Target: YCII-related domain-containing protein from Vanrija

Target sequence: MPLYLAYCPDKEGNFAGRMKERQAHVSASAAGKKAGTTLFGRAFVDDAHSHHATERQKTPEDQHDGMAGSVMIYRYPTIEACWARIRGDAYWVEGVWDRERVVVREIIGAEGDDALRLVMEK

Starting binder sequence: QLSFTGPDLTEEDREQFETLVRHIKRMVDEDPDPDSERFQEAVRLRFAEVADAFGVTVTFDPDEYLFGR

Computed backbone of the complex, before any changes:
């Protein structure tokens, strides 16, 4: 079954929207991990919060963590099914992601790919 | 409008399932070619995935709800 990389950058300044919609987004990811159709999902950071930043923000009150988008690995039989997963996500529907910059690529699989689907215990 | 059953659904699970289904519906409503057979099959796959993940049996017709039949 084909694998897809999805790169989903946020609209600039949409942190409040990301936090508002996070529970629905995480719930959809959990459903996909249970079904084996979501192998991996992470937020990625902006440059100011990256490991290479000269003055990386580290205050305990910083709840933002520099989130700037999402990256996922999906497993679906067709690219249309992969796009249906993306377009049905809270971050797409509510406009957290910059829809014009979302990229989907079929990727080459490898043995042990199911290990990417780490289940986070409660 | 959304009626469904499932063993051991918490109130939180019920709310999350309803939210995911409403997001699927909004995707369909916003699609420029919703009658496409490939699109509808992809949507049915997505709906089934969500329902199975929550252990839900719906008591409405998904095609009627999603596609207006």
């Amino acid at each position: 079954m084909p694998l897809y990389l999805a790169y989903c950058p946020d609209k600039e300044g949409n942190f409040a929207g990301r936090m508002k919609e996070r529970q629905a987004h995480v719930s959809a990811s959990a459903a996909g991990k249970k079904a084996g159709t979501t192998l991996f999902g992470r937020a990625f950071v902006d440059d100011a919060h990256s490991h290479h930043a000269t003055e990386r923000q580290k205050t305990p009150e910083d709840q933002h963590d520099g989130m700037a988008g999402s990256v996922m690995i999906y497993r679906y039989p067709t690219i249309e099914a992969c796009w249906a997963r993306i377009r049905g996500d809270a971050y797409w529907v509510e406009g957290v992601w910059d829809r014009e910059r979302v990229v989907v690529r079929e990727i080459i699989g490898a043995e042990g790919d199911d290990a990417l689907r780490l289940v986070m215990e409660k | 409008q959304l009626s469904f059953t499932g063993p051991d659904l918490t109130e939180e699970d019920r709310e999350q399932f309803e939210t995911l289904v409403r997001h699927i519906k909004r995707m369909v409503d916003e699609d420029p070619d919703p009658d496409s057979e490939r699109f509808q099959e992809a949507v049915r796959l997505r709906f089934a995935e969500v329902a199975d993940a929550f252990g839900v049996t719906v008591t409405f017709d998904p095609d009627e709800y999603l596609f207006g039949r």

All structures here are models, and every effect on binding is a computed estimate that no experiment has tested.

## Variant 1

Problem: The binder's loop residue Asp31 forms a salt bridge with target Arg87. What does Asp31Glu do?

Solution: The modelled interaction gets stronger, and the substitution is carried forward. Glu31 keeps the bridge, and its extra methylene may let it reach the arginine more comfortably.

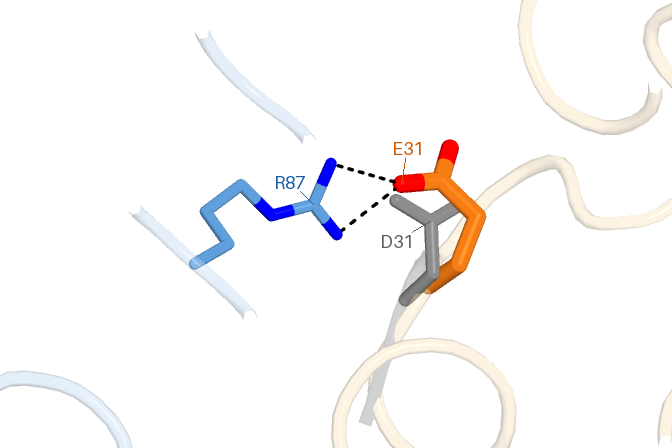
Asp31Glu beside target Arg87, with the old side chain gray, the new one orange and target residues blue. In every panel, a dashed line is a polar contact in that particular model; the text follows the consensus of the predictions, so the two can differ.

## Variant 2

Problem: In the binder's second helix, Arg38 lies against target Glu80 and forms a salt bridge with it, while Phe39 and Phe54 graze target Arg87 and Ser27, respectively. What follows from Arg38Gln, Phe39Trp and Phe54Thr together?

Solution: The modelled interaction becomes much weaker, and the binder cannot be placed reliably. Changing the phenylalanines may disturb its own packing, but no substitution is isolated.

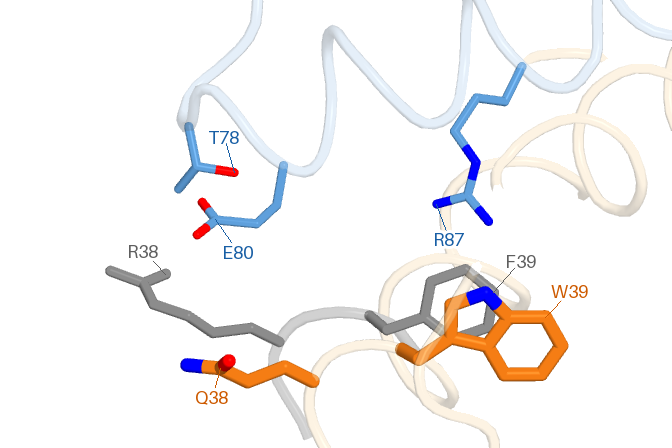
Phe39Trp and Arg38Gln overlaid on the earlier pose, near target Thr78, Glu80 and Arg87.

## Variant 3

Problem: Arg38Glu reverses the binder's charge opposite target Glu80. How much does that matter?

Solution: The modelled interaction hardly changes, so Arg38 stays. Glu38 only brushes Glu80, suggesting that the lost salt bridge contributes little.

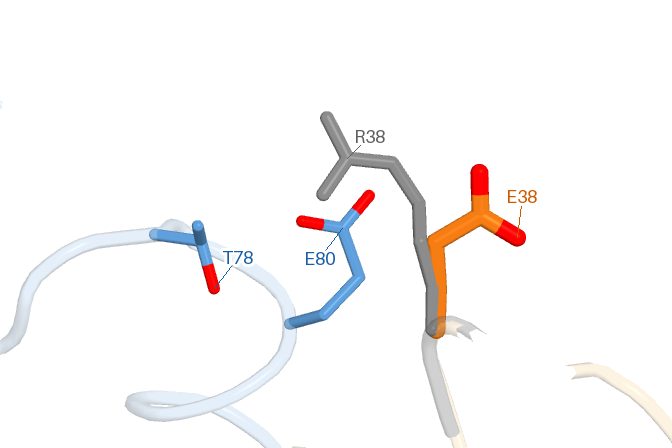
Arg38Glu near target Thr78 and Glu80.

## Variant 4

Problem: What if Arg38His gives target Glu80 a shorter, mostly neutral neighbor?

Solution: Again the modelled interaction holds steady, and Arg38 remains. His38 makes only marginal contact with Glu80, further evidence of a tolerant position.

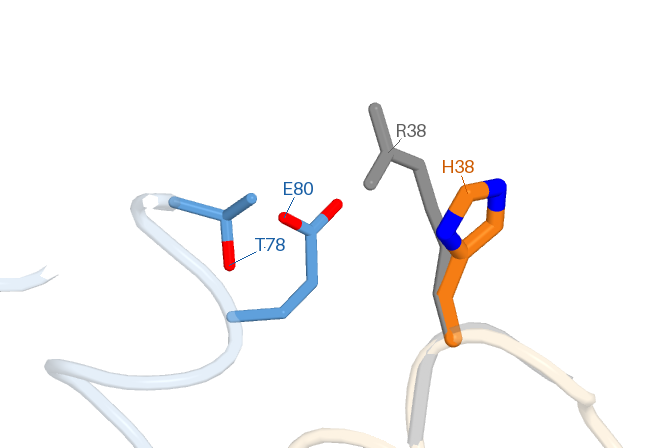
Arg38His near target Thr78 and Glu80.

## Variant 5

Problem: Ser3, in a loop near the binder's N-terminus, has no lasting contact with the target. What comes of Ser3Gly?

Solution: A stronger modelled interaction makes this the best design so far. Gly3 also stays off the target, so the contacts do not explain the gain.

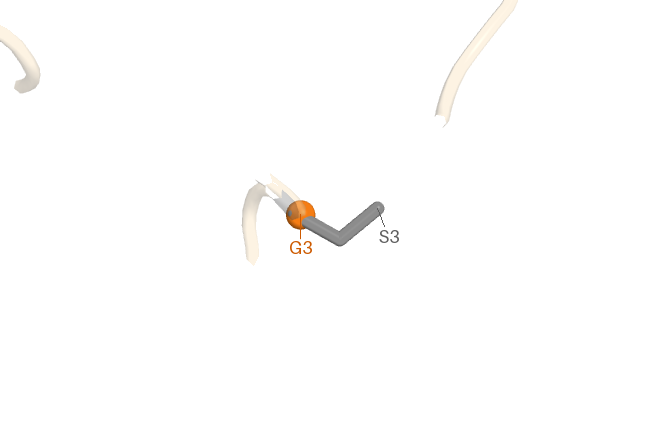
Ser3Gly, with no target residue close enough to draw.

## Variant 6

Problem: Arg26, in the binder's first helix, touches target Val93 and pairs with Glu94. Binder Glu31 and Arg38 pair with target Arg87 and Glu80, respectively. How do Arg26Trp, Glu31Phe and Arg38Gln fare together?

Solution: The modelled interaction gets weaker, and the variant is dropped. The new side chains still touch Val93, Arg87 and Glu80, but their salt bridges vanish, as does the one from binder Glu30 to target Arg99. Since position 38 tolerates other changes, the lost charge pairs around positions 26 to 31 are the likelier cause.

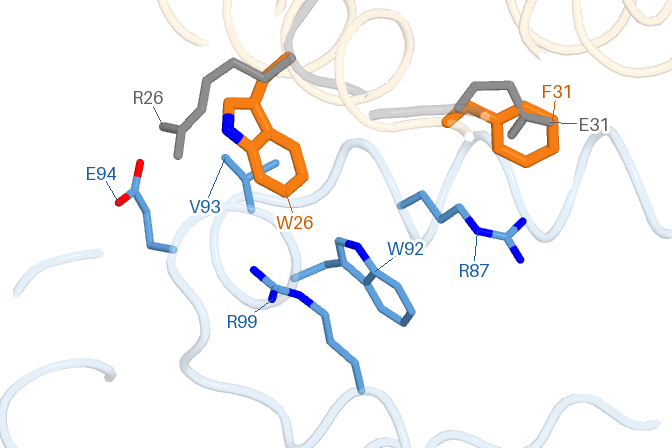
Arg26Trp and Glu31Phe with target Arg87, Trp92, Val93, Glu94 and Arg99.

## Variant 7

Problem: Ala51, in the binder's second helix, makes no persistent target contact. What is the effect of Ala51Val?

Solution: The modelled interaction is essentially unchanged, and Ala51 stays. Val51 also remains clear of the target, which probably explains the tolerance. Binder Glu49 loses its packing against target Tyr76 at no evident cost.

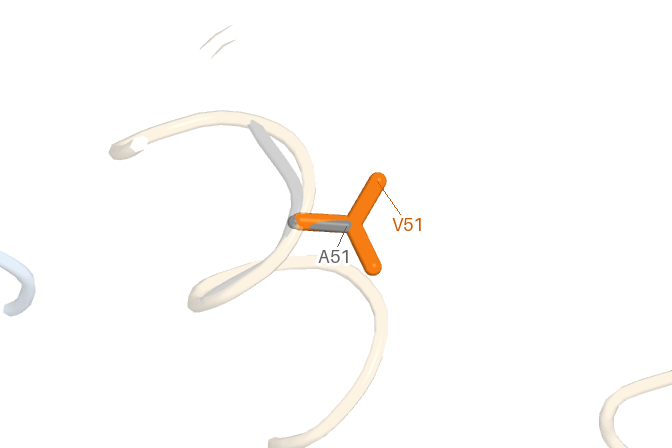
Ala51Val, with no target residue within drawing range.

## Variant 8

Problem: Ala53, late in the binder's second helix, rests against target Ala31 and hydrogen-bonds through its backbone to target Lys34. What happens with Ala53Asp?

Solution: The modelled interaction weakens sharply, so Ala53 is kept. Asp53 still touches Ala31, but the hydrogen bond goes. Binder Leu20 also loses target Ser27 and Ala28, and binder Met27 loses target Gly88. A larger, charged group in this close fit may shift the whole binder.

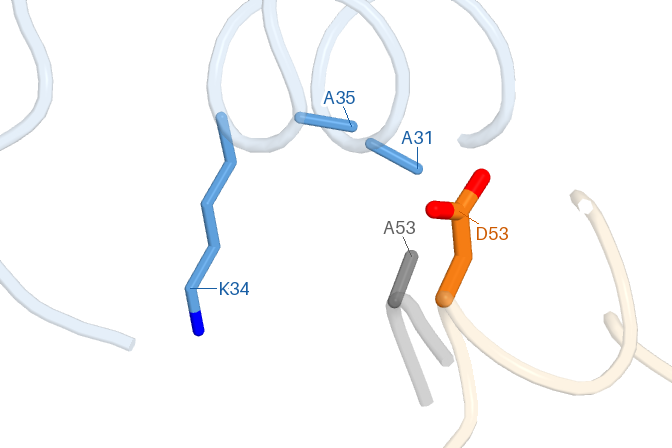
Ala53Asp beside target Ala31, Lys34 and Ala35.

## Variant 9

Problem: Glu49, in the binder's second helix, touches target Ala35, Thr37 and Tyr76, hydrogen-bonding to the last two. Binder Glu31 pairs with target Arg87, and Ala53 meets target Ala31 and Lys34. What do Glu31Trp, Glu49Tyr and Ala53Gln do together?

Solution: A far weaker modelled interaction rules the variant out, and no dependable binding position emerges. Each substitution adds bulk where a polar contact stood, but their effects cannot be separated.

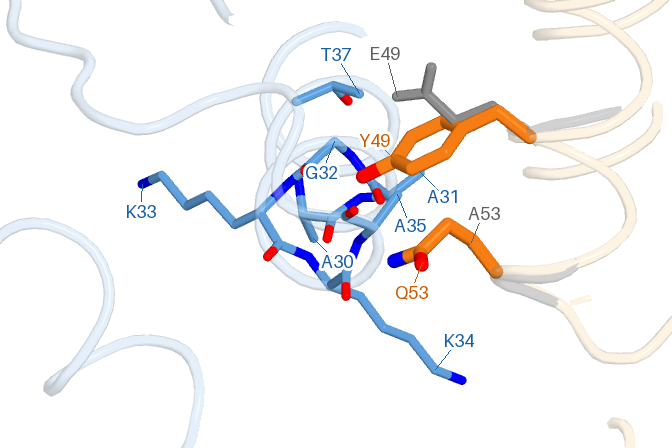
Glu49Tyr and Ala53Gln overlaid on the earlier pose, near target Ala30 through Ala35 and Thr37.

## Variant 10

Problem: Arg46, in the binder's second helix, lies against the like-charged target Arg85. Binder loop residues Phe4 and Asp33 have no regular target contact. What results from Phe4Tyr, Asp33Asn and Arg46Tyr?

Solution: The modelled interaction strengthens, and all three join the best design so far. Tyr46 rests against Arg85 and Gly88, while Tyr4 and Asn33 stay off the target. Binder Leu20 gains contact with target Ala24, and Glu49 loses packing against target Tyr76. Replacing charge repulsion with an aromatic surface is a plausible reason, though Arg46Tyr is not tested alone.

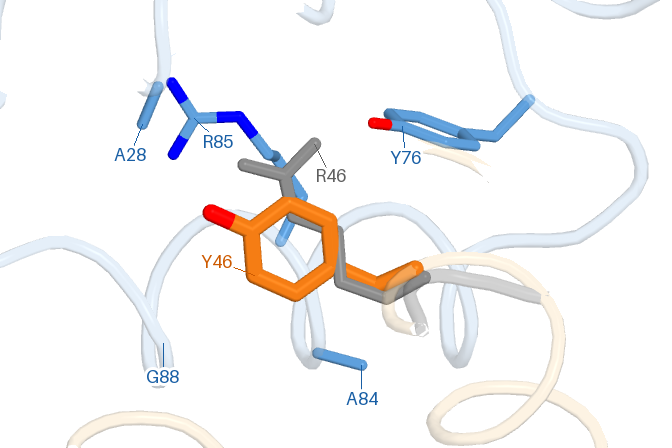
Arg46Tyr among target Ala28, Tyr76, Ala84, Arg85 and Gly88.

## Variant 11

Problem: Binder Glu49 touches target Ala35 and Thr37 and hydrogen-bonds to Thr37 and Tyr76. How does Glu49Ile compare?

Solution: The modelled interaction is much weaker, so Glu49 stays. The model finds no convincing arrangement for the complex, probably because isoleucine's side chain cannot hydrogen-bond to those target hydroxyls.

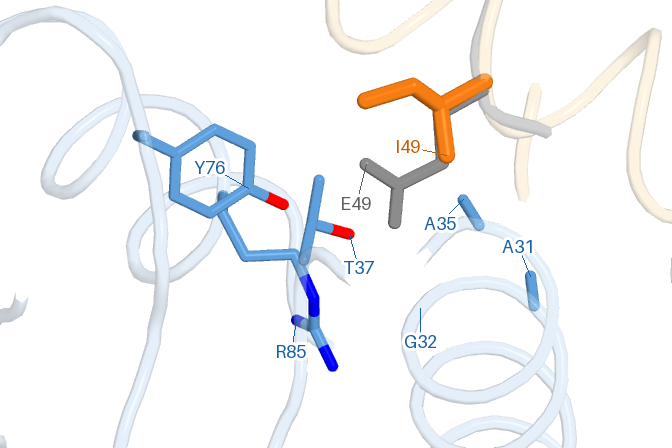
Glu49Ile overlaid on the earlier pose, near target Ala35, Thr37, Tyr76 and Arg85.

## Variant 12

Problem: Ala42, in the binder's second helix, sits against target Glu80 and Ala81. What does Ala42Val change?

Solution: It greatly weakens the modelled interaction and is discarded. The binder's placement becomes uncertain. Valine may crowd this close approach between helices, and it is also a poorer helix former.

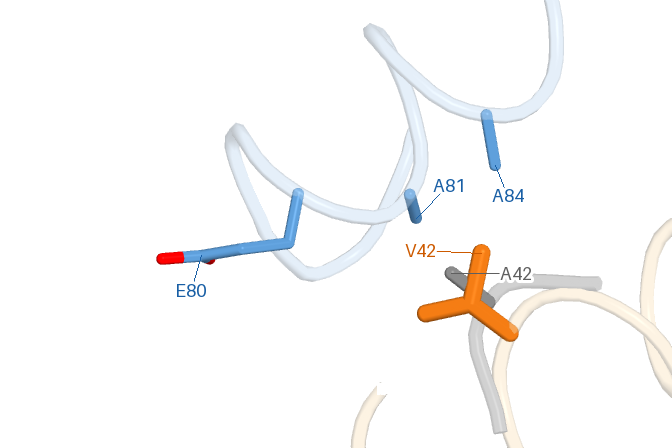
Ala42Val facing target Glu80, Ala81 and Ala84.

## Variant 13

Problem: Ala42Leu puts a longer side chain against the same target Glu80 and Ala81. What is the result?

Solution: Here too the modelled interaction gets far weaker, and Ala42 stays. Leu42 keeps both contacts, but binder Leu45 comes away from target Pro77. Leucine suits helices, so excess size is the likelier explanation for both results at this position.

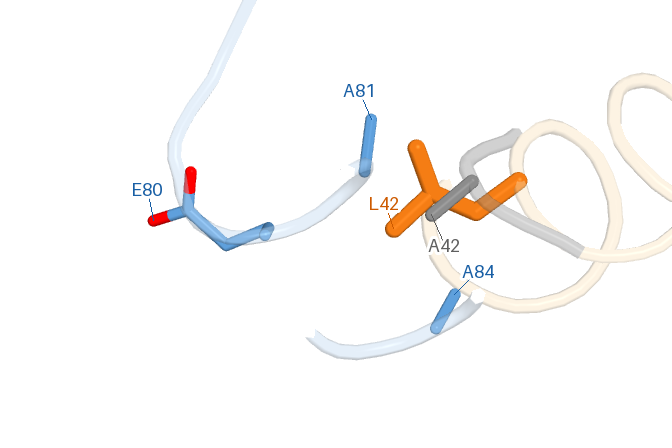
Ala42Leu facing target Glu80, Ala81 and Ala84.

## Variant 14

Problem: In the binder's first helix, Leu20 covers target Ala24, Ser27 and Ala28, and Glu30 pairs with target Arg99. Binder Glu49 hydrogen-bonds to target Thr37 and Tyr76. What follows from Leu20Val, Glu30Ile and Glu49Gln?

Solution: The modelled interaction weakens greatly, and none is kept. Val20 scarcely reaches its partners and Ile30 loses the target, while Gln49 preserves glutamate's contacts. That points toward positions 20 and 30, although losing the charge at 49 could also matter.

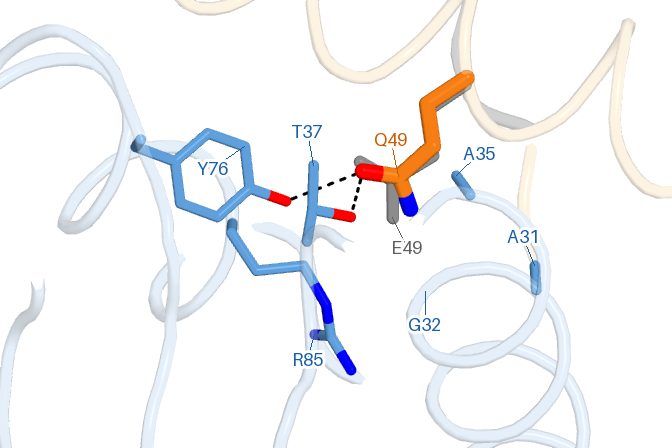
Glu49Gln near target Ala35, Thr37, Tyr76 and Arg85.

## Variant 15

Problem: Binder Phe54 just grazes target Ser27. What does the added hydroxyl of Phe54Tyr do?

Solution: The modelled interaction stays about level, and Phe54 is retained. Tyr54 is equally peripheral, so its hydroxyl seems to add little. Binder Gln16 and Leu20 lose contact with target Gln23 and Ala24, respectively, without a clear penalty.

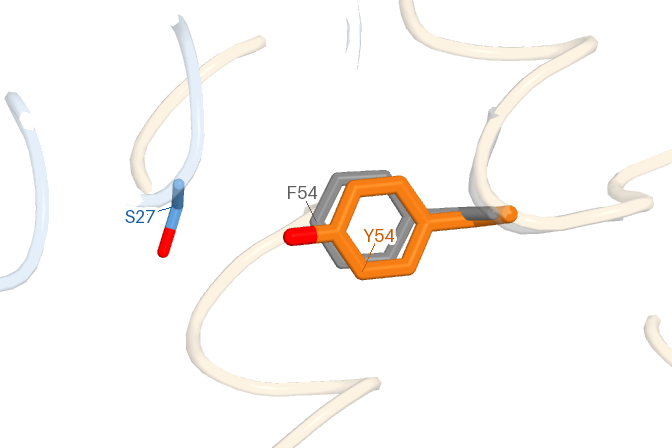
Phe54Tyr near target Ser27.

## Variant 16

Problem: Val43, in the binder's second helix, lightly touches target Ala84. How does Val43His fare?

Solution: The modelled interaction becomes far weaker, so Val43 stays. His43 presses against Ala84, but binder Met27 loses that residue, Leu20 loses target Ala24, and the bridge from Glu30 to target Arg99 breaks. The larger, polar ring may displace the binder's first helix.

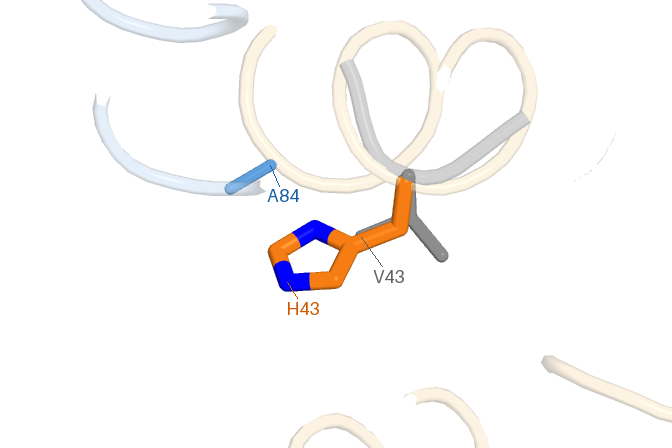
Val43His beside target Ala84.

## Variant 17

Problem: Binder Leu20 lies across target Ala24, Ser27 and Ala28. What happens with Leu20Tyr?

Solution: The result is a much weaker modelled interaction, and Leu20 remains. Tyr20 touches Ser27 and Ala28 and hydrogen-bonds to the backbone of Ala24 and Ala28, while binder His23 gains a hydrogen bond to target Glu94. However, binder Gln16 loses target Gln23 and Ser27, and Met27 loses target Gly88. The ring's bulk apparently costs more than the new bonds return.

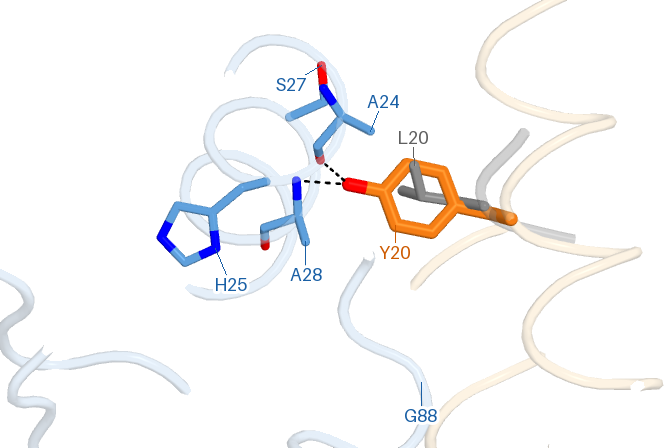
Leu20Tyr among target Ala24, His25, Ser27, Ala28 and Gly88.

## Variant 18

Problem: Glu49Asp keeps the charge but shortens the binder side chain that hydrogen-bonds to target Thr37 and Tyr76. What is the effect?

Solution: The modelled interaction gets weaker, so Glu49 stays. Asp49 still touches target Ala35 and bonds to Thr37, but loses the Tyr76 bond and its packing against Thr37. Binder Ala42 also loses target Glu80. Reach appears to matter here.

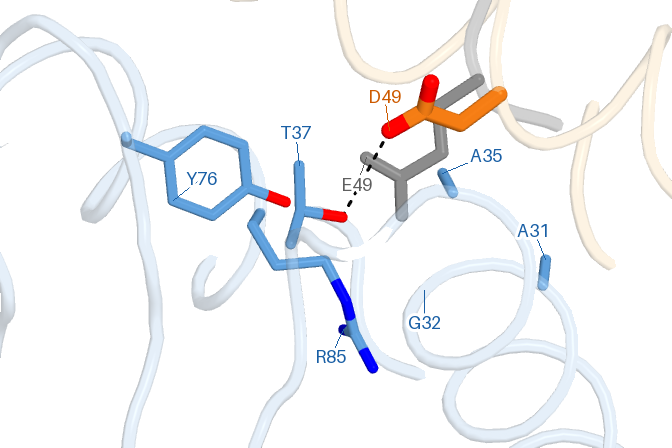
Glu49Asp near target Ala35, Thr37, Tyr76 and Arg85.

## The final design

Variant 10 is the best overall, carrying Ser3Gly, Phe4Tyr, Asp31Glu, Asp33Asn and Arg46Tyr. Its modelled interaction is much stronger than the starting binder's, and its interface is predicted with confidence.

Final binder sequence: QLGYTGPDLTEEDREQFETLVRHIKRMVDEEPNPDSERFQEAVRLYFAEVADAFGVTVTFDPDEYLFGR

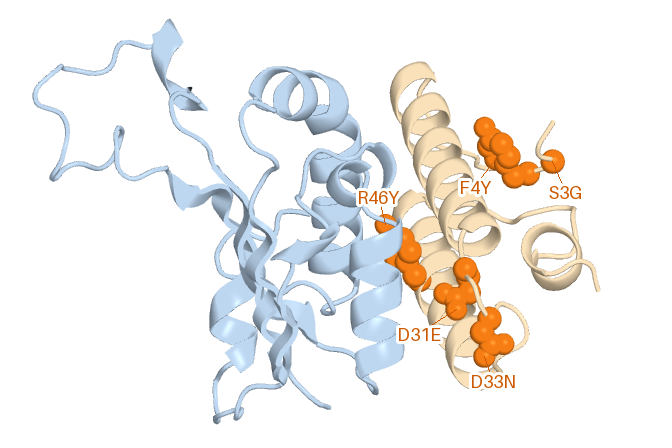
The final complex, with the target pale blue, the binder pale orange and side chains that differ from the start as orange spheres.

## What this target wants

The predictions favor two binder helices fitted closely against a surface rich in small residues. On the first, they favor a medium-sized hydrophobic leucine at 20, over target Ala24, Ser27 and Ala28. Binder Glu12, Gln16, His23 and Met27 extend this face, though none is varied. Nearby, the preferred designs pair binder Arg26, Glu30 and Glu31 with target Glu94, Arg99 and Arg87, respectively, with glutamate preferred to aspartate at 31.

On the second helix, the predictions favor alanine at 42 and 53, a compact valine at 43, and a long hydrogen-bonding side chain at 49 that reaches both target Thr37 and Tyr76, with glutamate the best supported. Tyrosine at 46 appears to suit target Arg85, although that evidence comes from a combined change. Binder position 38 is forgiving, and modest changes at 51 and 54 make little difference.

The models argue against adding bulk at binder positions 20, 42, 43 and 53, shortening the side chain at 49 or making it nonpolar, and stripping away the salt bridges around the end of the first helix.